The target is bacterial riboflavin synthase.

Target sequence: MFTGIVEEVGTIAAVEPAGNGVIFTVHASRVLDGMGLGDSASIEGACLTVTSILEGGFTVQAIGTTLERTTFGGFRVGQRVNLERALAFGARLGGHLVAGHVDGVGQVTRIEPREELTLIDFTLPQEVTGVTVLHGSITLNGISLTVNDLPAPGVCQVSIIPFTWEHTSIGDLREGTAVNVEGDMIGKFVRNLLGAPGRGTVPGEMQADAAAIREAWGYA

Starting binder sequence: MIELKDAKDFKTLRIYLIQLFEYSKEKGIGKSTDEDPYFDMEFLLEEYEFETLKSQLEIYVDAFQ

Computed backbone of the complex, before any changes:
């Protein structure tokens, strides 16, 4: 588990085919402190297992589903990546709870600098659209962010303060850049309680059930 | 039945979530895994601070009504 508070920006030092997967060598410094083989690390928002530890870096192996469902398949040597160690006991939860299980890849459609922040619009993968709500949490390349606006169907906007722009890989984004997206697990939990997969097959019953749920939650 | 706005600690928040889940299950609404709905609830209650979890639940409940 992670927080979406990026600890460090690392660099891809090597990309090597290995069977049906790819081994990535990542240069890092802070996240190496106390790192052991078999530990989980978030790399650009994807949770991967540390397979070796080197002076100034570590390796991970990404297999088919990771390569297909994330931006990892397009990583190149020299690319900057957001790094976060897995939550330790007593660690501060600064963002939101992030699984490090990327739900899909979105694409940056707009970057708009403003005086005190930068707005970024990006497309939502299908799996995230139903749980992305105004003022909710969302993870972009391992960065915990608040939904600032939903300017069009399947499009999310976030606002980036200068500190985040400068201290994460988000400063490297341009229009057309692919990004890893993870929806908020609290949103998924509430959706699983309140969703109605079979609606429209029993006249009136679903509407009554929805009203009863809202009443129980204090929305009646 | 308690309302979400009246949950003041993890004990009352848990009661709220249990009541809502059991009602949803009885009425056949929602998309839940049948095998361990309490695991997801207890995981959230365990990992989040109370005020953070409560405020985030309020955002999503409002949005999904």
């Amino acid at each position: 588990m992670f927080t979406g508070i990026v600890e460090e920006v690392g660099t891809i030092a090597a990309v090597e085919p290995a069977g049906n997967g790819v081994i990535f060598t990542v240069h890092a410094s802070r996240v190496l402190d106390g790192m052991g083989l078999g530990d989980s690390a978030s790399i650009e928002g994807a949770c991967l297992t540390v397979t070796s530890i080197l002076e100034g870096g570590f390796t991970v192996q990404a297999i088919g589903t990771t390569l297909e469902r994330t931006t990892f398949g397009g990583f190149r040597v020299g690319q900057r990546v957001n790094l976060e160690r897995a939550l330790a006991f007593g660690a501060r939860l600064g963002g939101h709870l992030v699984a490090g299980h990327v739900d899909g890849v979105g694409q940056v459609t707009r970057i708009e600098p403003r005086e005190e922040l930068t707005l970024i619009d990006f497309t939502l993968p299908q799996e995230v659209t139903g749980v992305t709500v105004l003022h909710g949490s969302i993870t972009l390349n391992g960065i915990s962010l608040t939904v600032n606006d939903l300017p069009a169907p399947g499009v999310c906007q976030v606002s980036i303060i200068p500190f985040t722009w400068e201290h994460t890989s988000i400063g490297d984004l341009r229009e057309g850049t692919a990004v890893n997206v993870e929806g908020d697990m609290i949103g998924k939990f509430v959706r699983n309680l309140l969703g109605a997969p079979g609606r429209g097959t029993v006249p009136g019953e679903m509407q009554a059930d929805a009203a009863a749920i809202r009443e129980a939650w204090g929305y009646a | 039945m308690i309302e979400l706005k009246d949950a003041k600690d993890f004990k009352t928040l848990r009661i709220y979530l249990i009541q809502l889940f059991e009602y949803s299950k009885e009425k056949g609404i929602g998309k839940s895994t049948d095998e361990d709905p309490y695991f997801d609830m207890e995981f959230l209650l365990e990992e989040y601070e109370f005020e953070t979890l409560k405020s985030q639940l309020e955002i999503y409940v409002d949005a999904f009504q």

All structures and outcomes here are computed, not measured, so every verdict on binding is a prediction.

Problem. Binder Y60, in helix 3, lies against target V133, D184, I186, G187 and V190, hydrogen-bonding to D184 and the S137 backbone. Make a call on Y60Q: keep, cut or indifferent?

Solution. Cut; predicted binding worsens. Glutamine retains the bond to D184 but loses V133 and S137, and the binder shifts. It probably cannot match tyrosine's combination of bulk and polar reach.

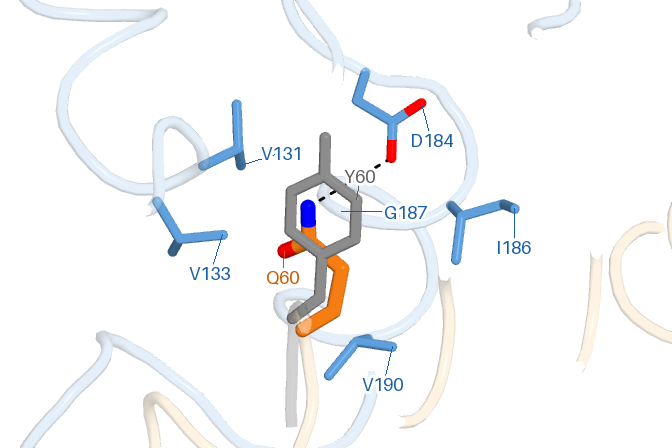
Y60Q near target V133, D184 and I186, with the old side chain gray, the new orange and target residues blue. Only one of the repeated predictions is pictured each time, with dashes for its possible hydrogen bonds; the discussion ignores those that don't recur across predictions.

Problem. Binder Q56, in helix 3, touches target I186. Would Q56H be worth keeping?

Solution. Not especially; predicted binding barely changes. Histidine also touches I186 and seems to add nothing, while contacts elsewhere are traded.

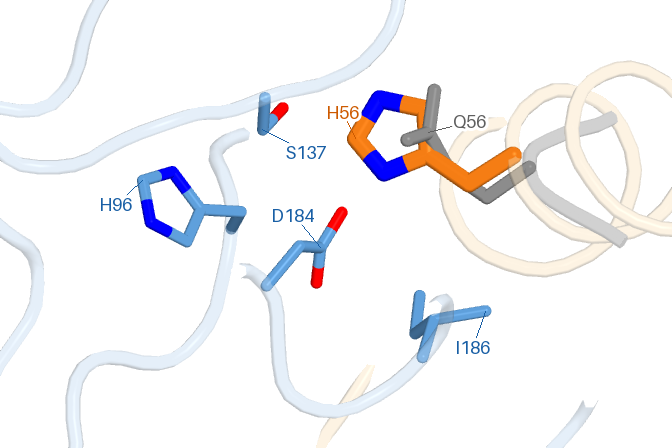
Q56H near target S137, D184 and I186.

Problem. Beside binder Y60 and its hydrogen bonds, A63 touches target V133, and F64 touches V133, V190 and R191. Is Y60F + A63V + F64L a better binder than the best design so far?

Solution. No, it is predicted to be far poorer. V63 keeps V133, L64 keeps only V190, and F60 retains the packing without the hydrogen bonds. The missing hydroxyl is a plausible cause, though not isolated.

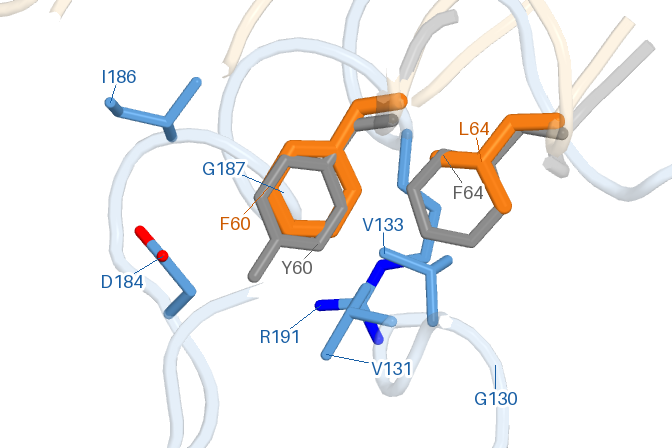
Y60F and F64L near target V133, D184 and R191.

Problem. The binder's last residue, Q65, touches target R214 and Y219. Does Q65N undermine the interface?

Solution. No, predicted binding keeps pace. Asparagine makes no lasting contact, suggesting that these terminal contacts matter little.

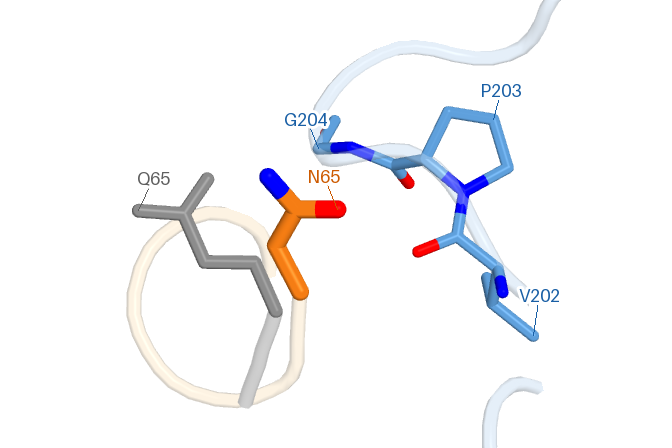
Q65N near target V202, P203 and G204.

Problem. Binder D40, in helix 2, rests against target F189. Is D40E one to keep, cut or shrug at?

Solution. Keep; predicted binding improves, and this becomes the best design so far. Glutamate still meets F189, but the binder shifts: its I29 reaches target L194 and its Q56 hydrogen-bonds to target S137. The longer side chain may allow better seating.

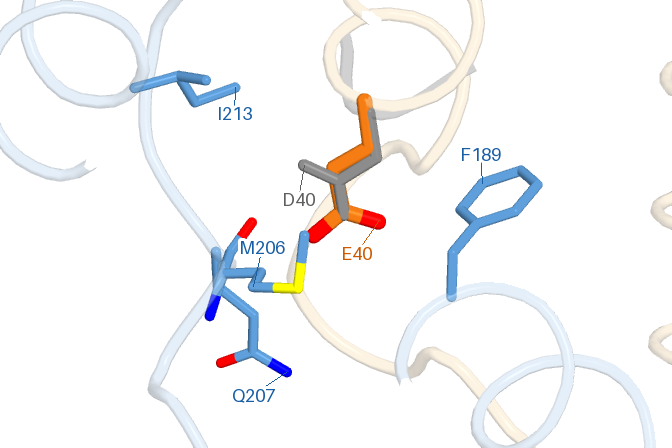
D40E near target F189 and I213.

Problem. Binder L44, in helix 2, nestles against target M185, I186 and F189. If L44I were adopted, would it be worth keeping?

Solution. No, predicted binding declines. Isoleucine has the same partners, so contacts do not explain the loss. Its branching near the backbone may suit the helix less well.

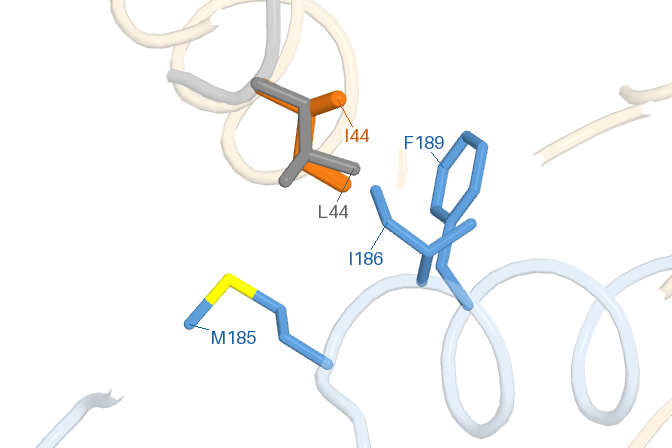
L44I near target M185, I186 and F189.

Problem. Binder S24 hydrogen-bonds to the backbone of target L193, E47 touches target L97, and Y60 and F64 cover the patch around target V133 and V190. Does S24A + E47D + Y60V + F64D make a better binder?

Solution. No, a far poorer one is predicted, with no reliable placement on the target. Removing both rings and putting a charge beside nonpolar residues probably hurts, but the mutations cannot be separated.

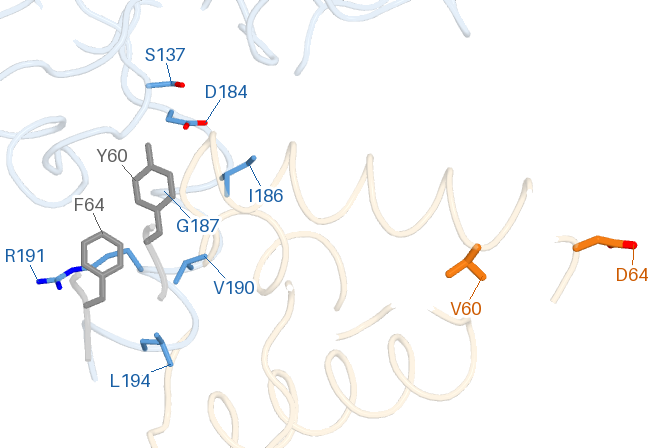
F64D and Y60V laid onto the earlier pose, near target D184 and V190.

Problem. Binder loop residue G28 grazes target P197, while M41 touches target F189 and A63 touches target V133. Does G28V + M41I + A63I undermine the best design so far?

Solution. Yes, severely, in the prediction. Both isoleucines keep their partners and V28 has no steady one. The binder shifts, losing the contacts gained with D40E. Branched side chains may strain the loop or helices.

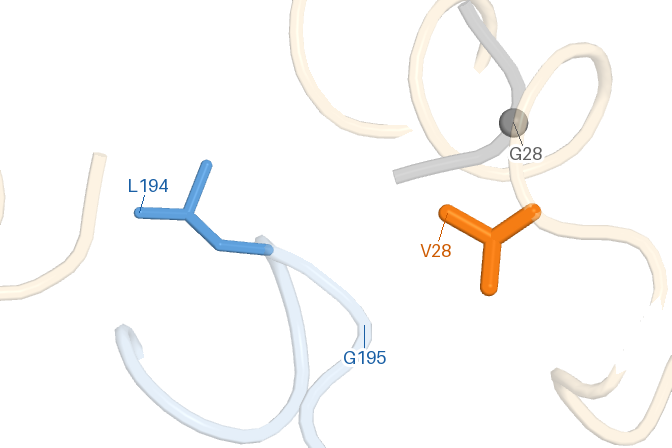
G28V near target L194 and G195.

Problem. Binder F39 has no steady target partner, while Y60 bonds to target S137 and D184, and F64 spans the patch from target V131 to L194. What is the call on F39I + Y60R + F64A?

Solution. Cut; predicted binding worsens greatly. R60 forms a salt bridge with D184 but loses S137, A64 touches only L194, and I39 stays unengaged. The charge pair apparently cannot offset the losses.

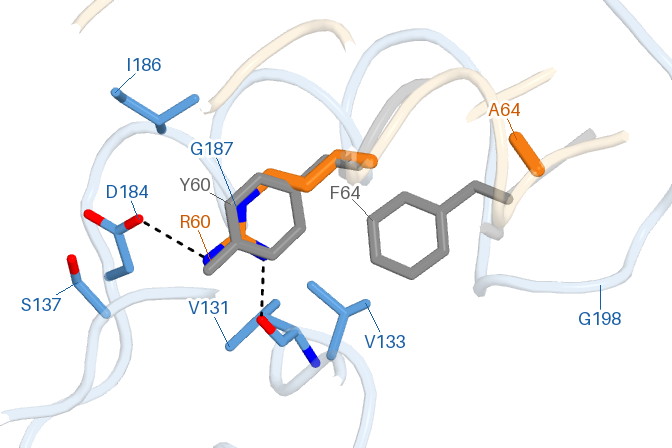
Y60R and F64A near target V133, S137 and D184.

Problem. Binder G30 skims the target from N192 to P197. In helix 2, E40 touches target F189, F43 touches target M1, L97 and M185, and L44 touches target M185, I186 and F189. Would G30V + E40W + F43L + L44N be worth adopting?

Solution. No, predicted binding declines steeply. V30 meets N192 and L193, but W40 moves to L97, L43 only brushes L97, and N44 leaves its hydrophobic partners. Disrupting helix 2's nonpolar face is a likely cause.

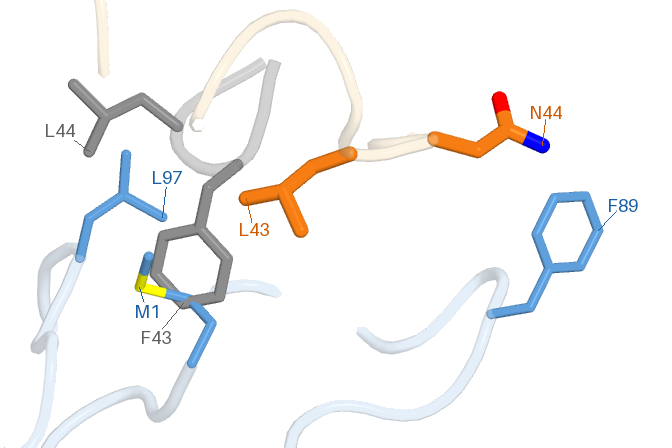
F43L and L44N near target M1, F89 and L97.

Problem. Binder I29 touches target L194, P37 grazes target F189 and L193, and Q56 touches target I186 and hydrogen-bonds to S137. Is I29T + P37I + Q56K the better binder?

Solution. Yes, it is predicted to be, and all three mutations carry forward. T29 only brushes target G195, but I37 settles against target N192 and L193, and K56 adds a salt bridge with target D184 while keeping its earlier partners. Both the packing and the charge pairing could contribute.

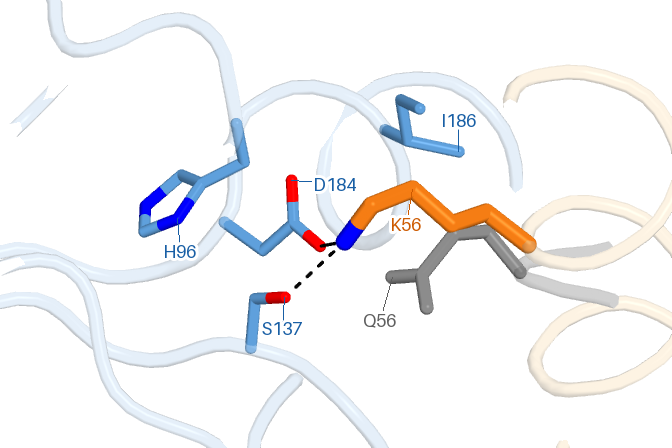
Q56K near target S137, D184 and I186.

Problem. Binder D34 brushes target A208, E40 touches target F189, and E46 makes a backbone hydrogen bond to target R92. Does D34F + E40I + E46T undermine the interface?

Solution. Yes, predicted binding weakens. F34 gains target D209, A212 and I213, and I40 keeps F189, but T46 loses R92. The binder also shifts and sheds contacts along target N192 to L194, perhaps outweighing the gains.

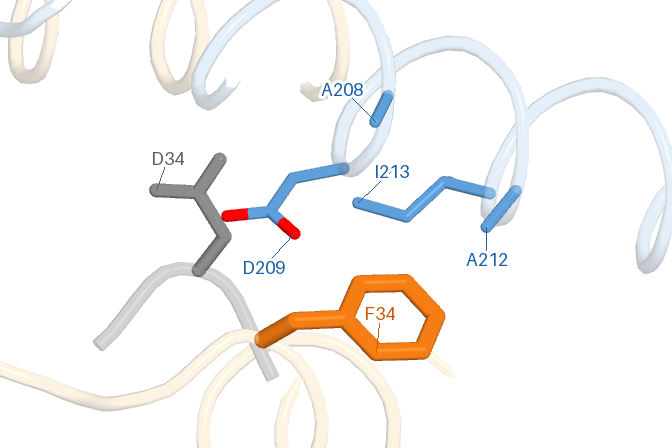
D34F near target D209, A212 and I213.

Problem. Binder I18 grazes target R214 and W217, K31 grazes target R199, E35 touches target Q207, and L57 touches target F189. Keep, cut or indifferent on I18V + K31I + E35R + L57M?

Solution. Cut; predicted binding falls sharply. V18 remains peripheral, I31 and R35 lack steady partners, and M57 moves to target V190. Binder K56 loses its salt bridge as the pose shifts, which may explain part of the fall.

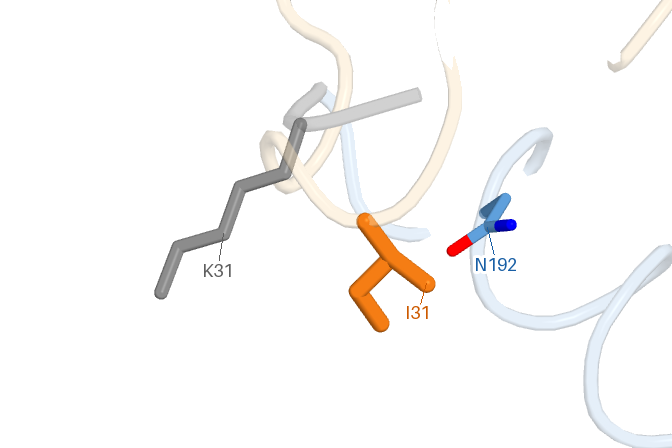
K31I near target N192.

Problem. Binder L17 touches target F189, Y60 bridges target S137 and D184, and Q65 grazes target L194. Would L17A + Y60H + Q65Y be worth keeping?

Solution. No, predicted binding drops heavily, and the binder cannot be placed with confidence. Histidine may be too short to stand in for tyrosine, and alanine removes nonpolar bulk, though neither is tested alone.

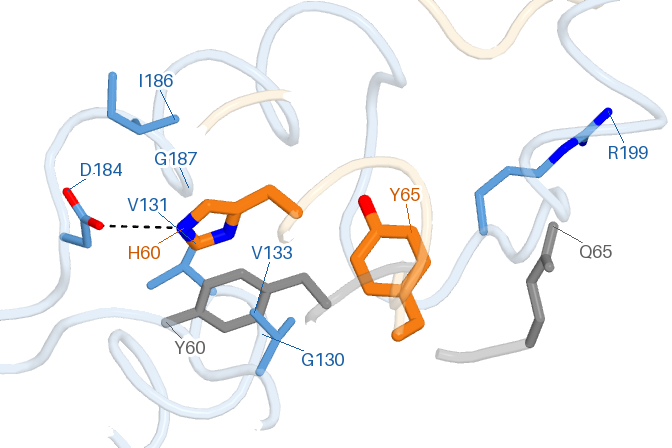
Y60H and Q65Y near target V133, D184 and R199.

Problem. Binder F21, in helix 1, touches target L193, while Y23 and D36 have no steady partners. Does F21H + Y23E + D36E outdo the best design so far?

Solution. No, they are predicted to be on par. H21 preserves the L193 contact and both glutamates stay unengaged, so these positions seem tolerant.

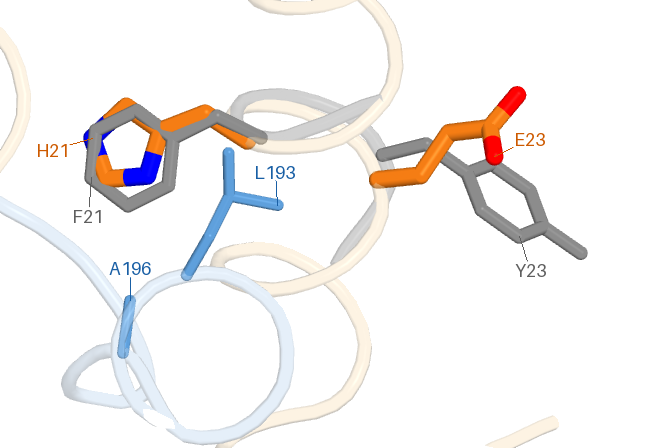
F21H and Y23E near target L193 and A196.

Problem. Binder E49, in the loop between helices 2 and 3, touches target R92. Does E49F undermine the interface?

Solution. Yes, a large loss is predicted. Phenylalanine keeps R92 and adds target L93 and G94, including a backbone hydrogen bond to L93, so contacts do not explain the result. Losing a negative charge beside arginine may matter.

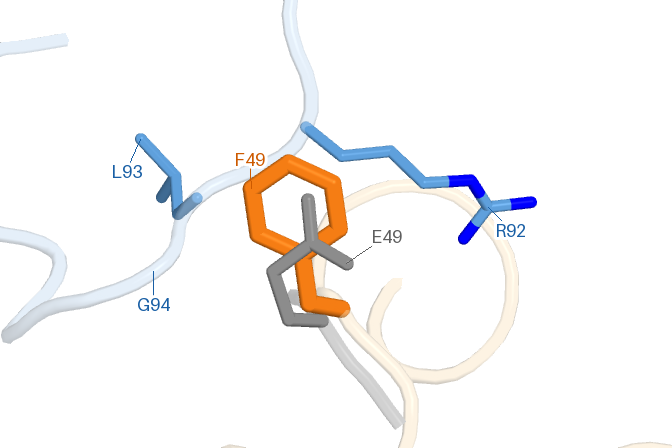
E49F near target R92, L93 and G94.

Problem. Binder F21 touches target L193, Y23 lacks a steady partner, K31 grazes target R199, and F64 touches target V131, V133, G187, V190 and R191. What is the call on F21H + Y23E + K31N + F64L?

Solution. Keep all four; predicted binding improves. H21 holds L193, E23 stays unengaged, N31 brushes target N192 and R199, among others, and L64 retains V133, V190 and R191. Binder S24 regains its hydrogen bond to the L193 backbone. The earlier neutral variant containing F21H + Y23E hints that K31N or F64L is responsible.

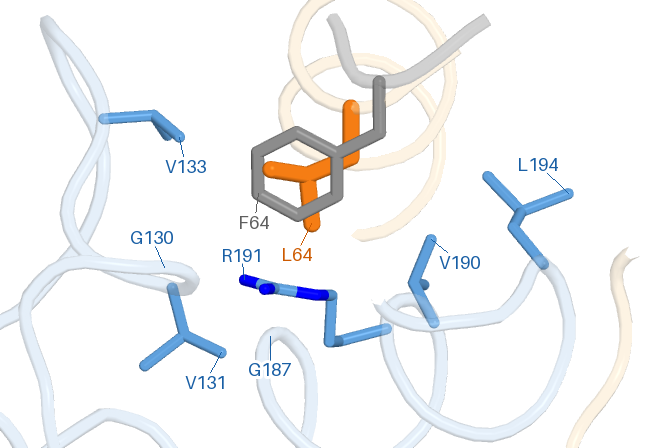
F64L near target V133, V190 and R191.

Problem. Binder E40 now touches target F189, I213 and W217. Would E40Q be worth adopting?

Solution. Not especially; predicted binding is flat, so E40 stays. Glutamine keeps F189 and W217, loses I213 and hydrogen-bonds to target N192. Length and shape probably matter more than charge here.

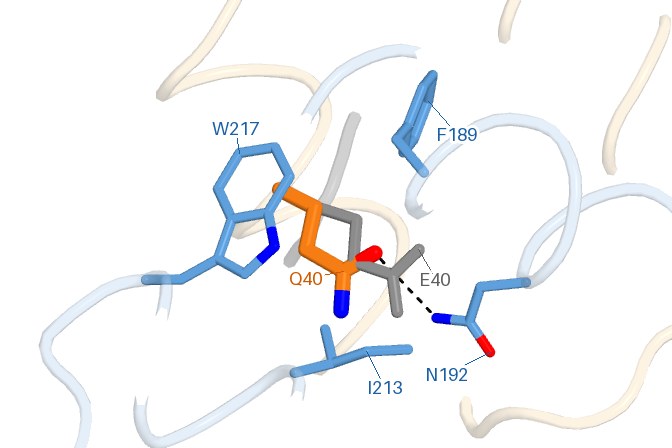
E40Q near target F189, N192 and W217.

The best design overall carries F21H + Y23E + I29T + K31N + P37I + D40E + Q56K + F64L and is predicted to bind far better than the start.

Final sequence: MIELKDAKDFKTLRIYLIQLHEESKEKGTGNSTDEDIYFEMEFLLEEYEFETLKSKLEIYVDALQ

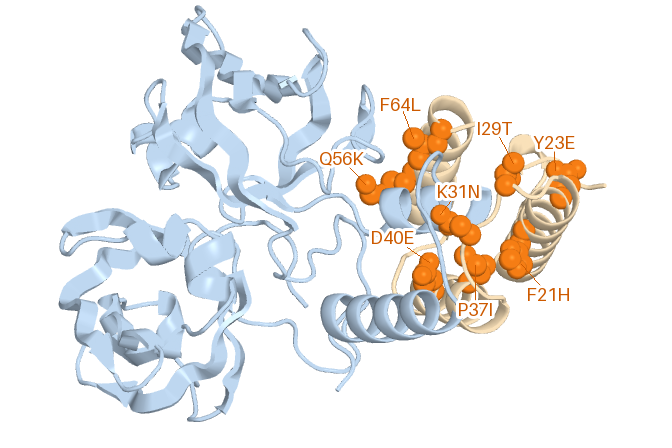
The final complex, with the target pale blue, the binder pale orange and changed side chains as orange spheres.

The predictions favor a binder that covers the target's hydrophobic I186, F189, V190 and L193, using binder L17, L20, I37, M41, L44, L53 and L57. Position 44 prefers leucine to isoleucine, while leucine suffices at 64. At 60 they favor tyrosine, whose ring packs while its hydroxyl bonds to target S137 and D184; every variant replacing it fares worse. Lysine at 56 can pair with D184 too, although it is only tested alongside other mutations. Position 40 suits glutamate or glutamine, and 21, 23 and 65 appear forgiving.

The predictions disfavor stripping nonpolar bulk from helix 2's contact face and swapping binder E49 for phenylalanine beside target R92. Extra contacts alone do not ensure better predicted binding.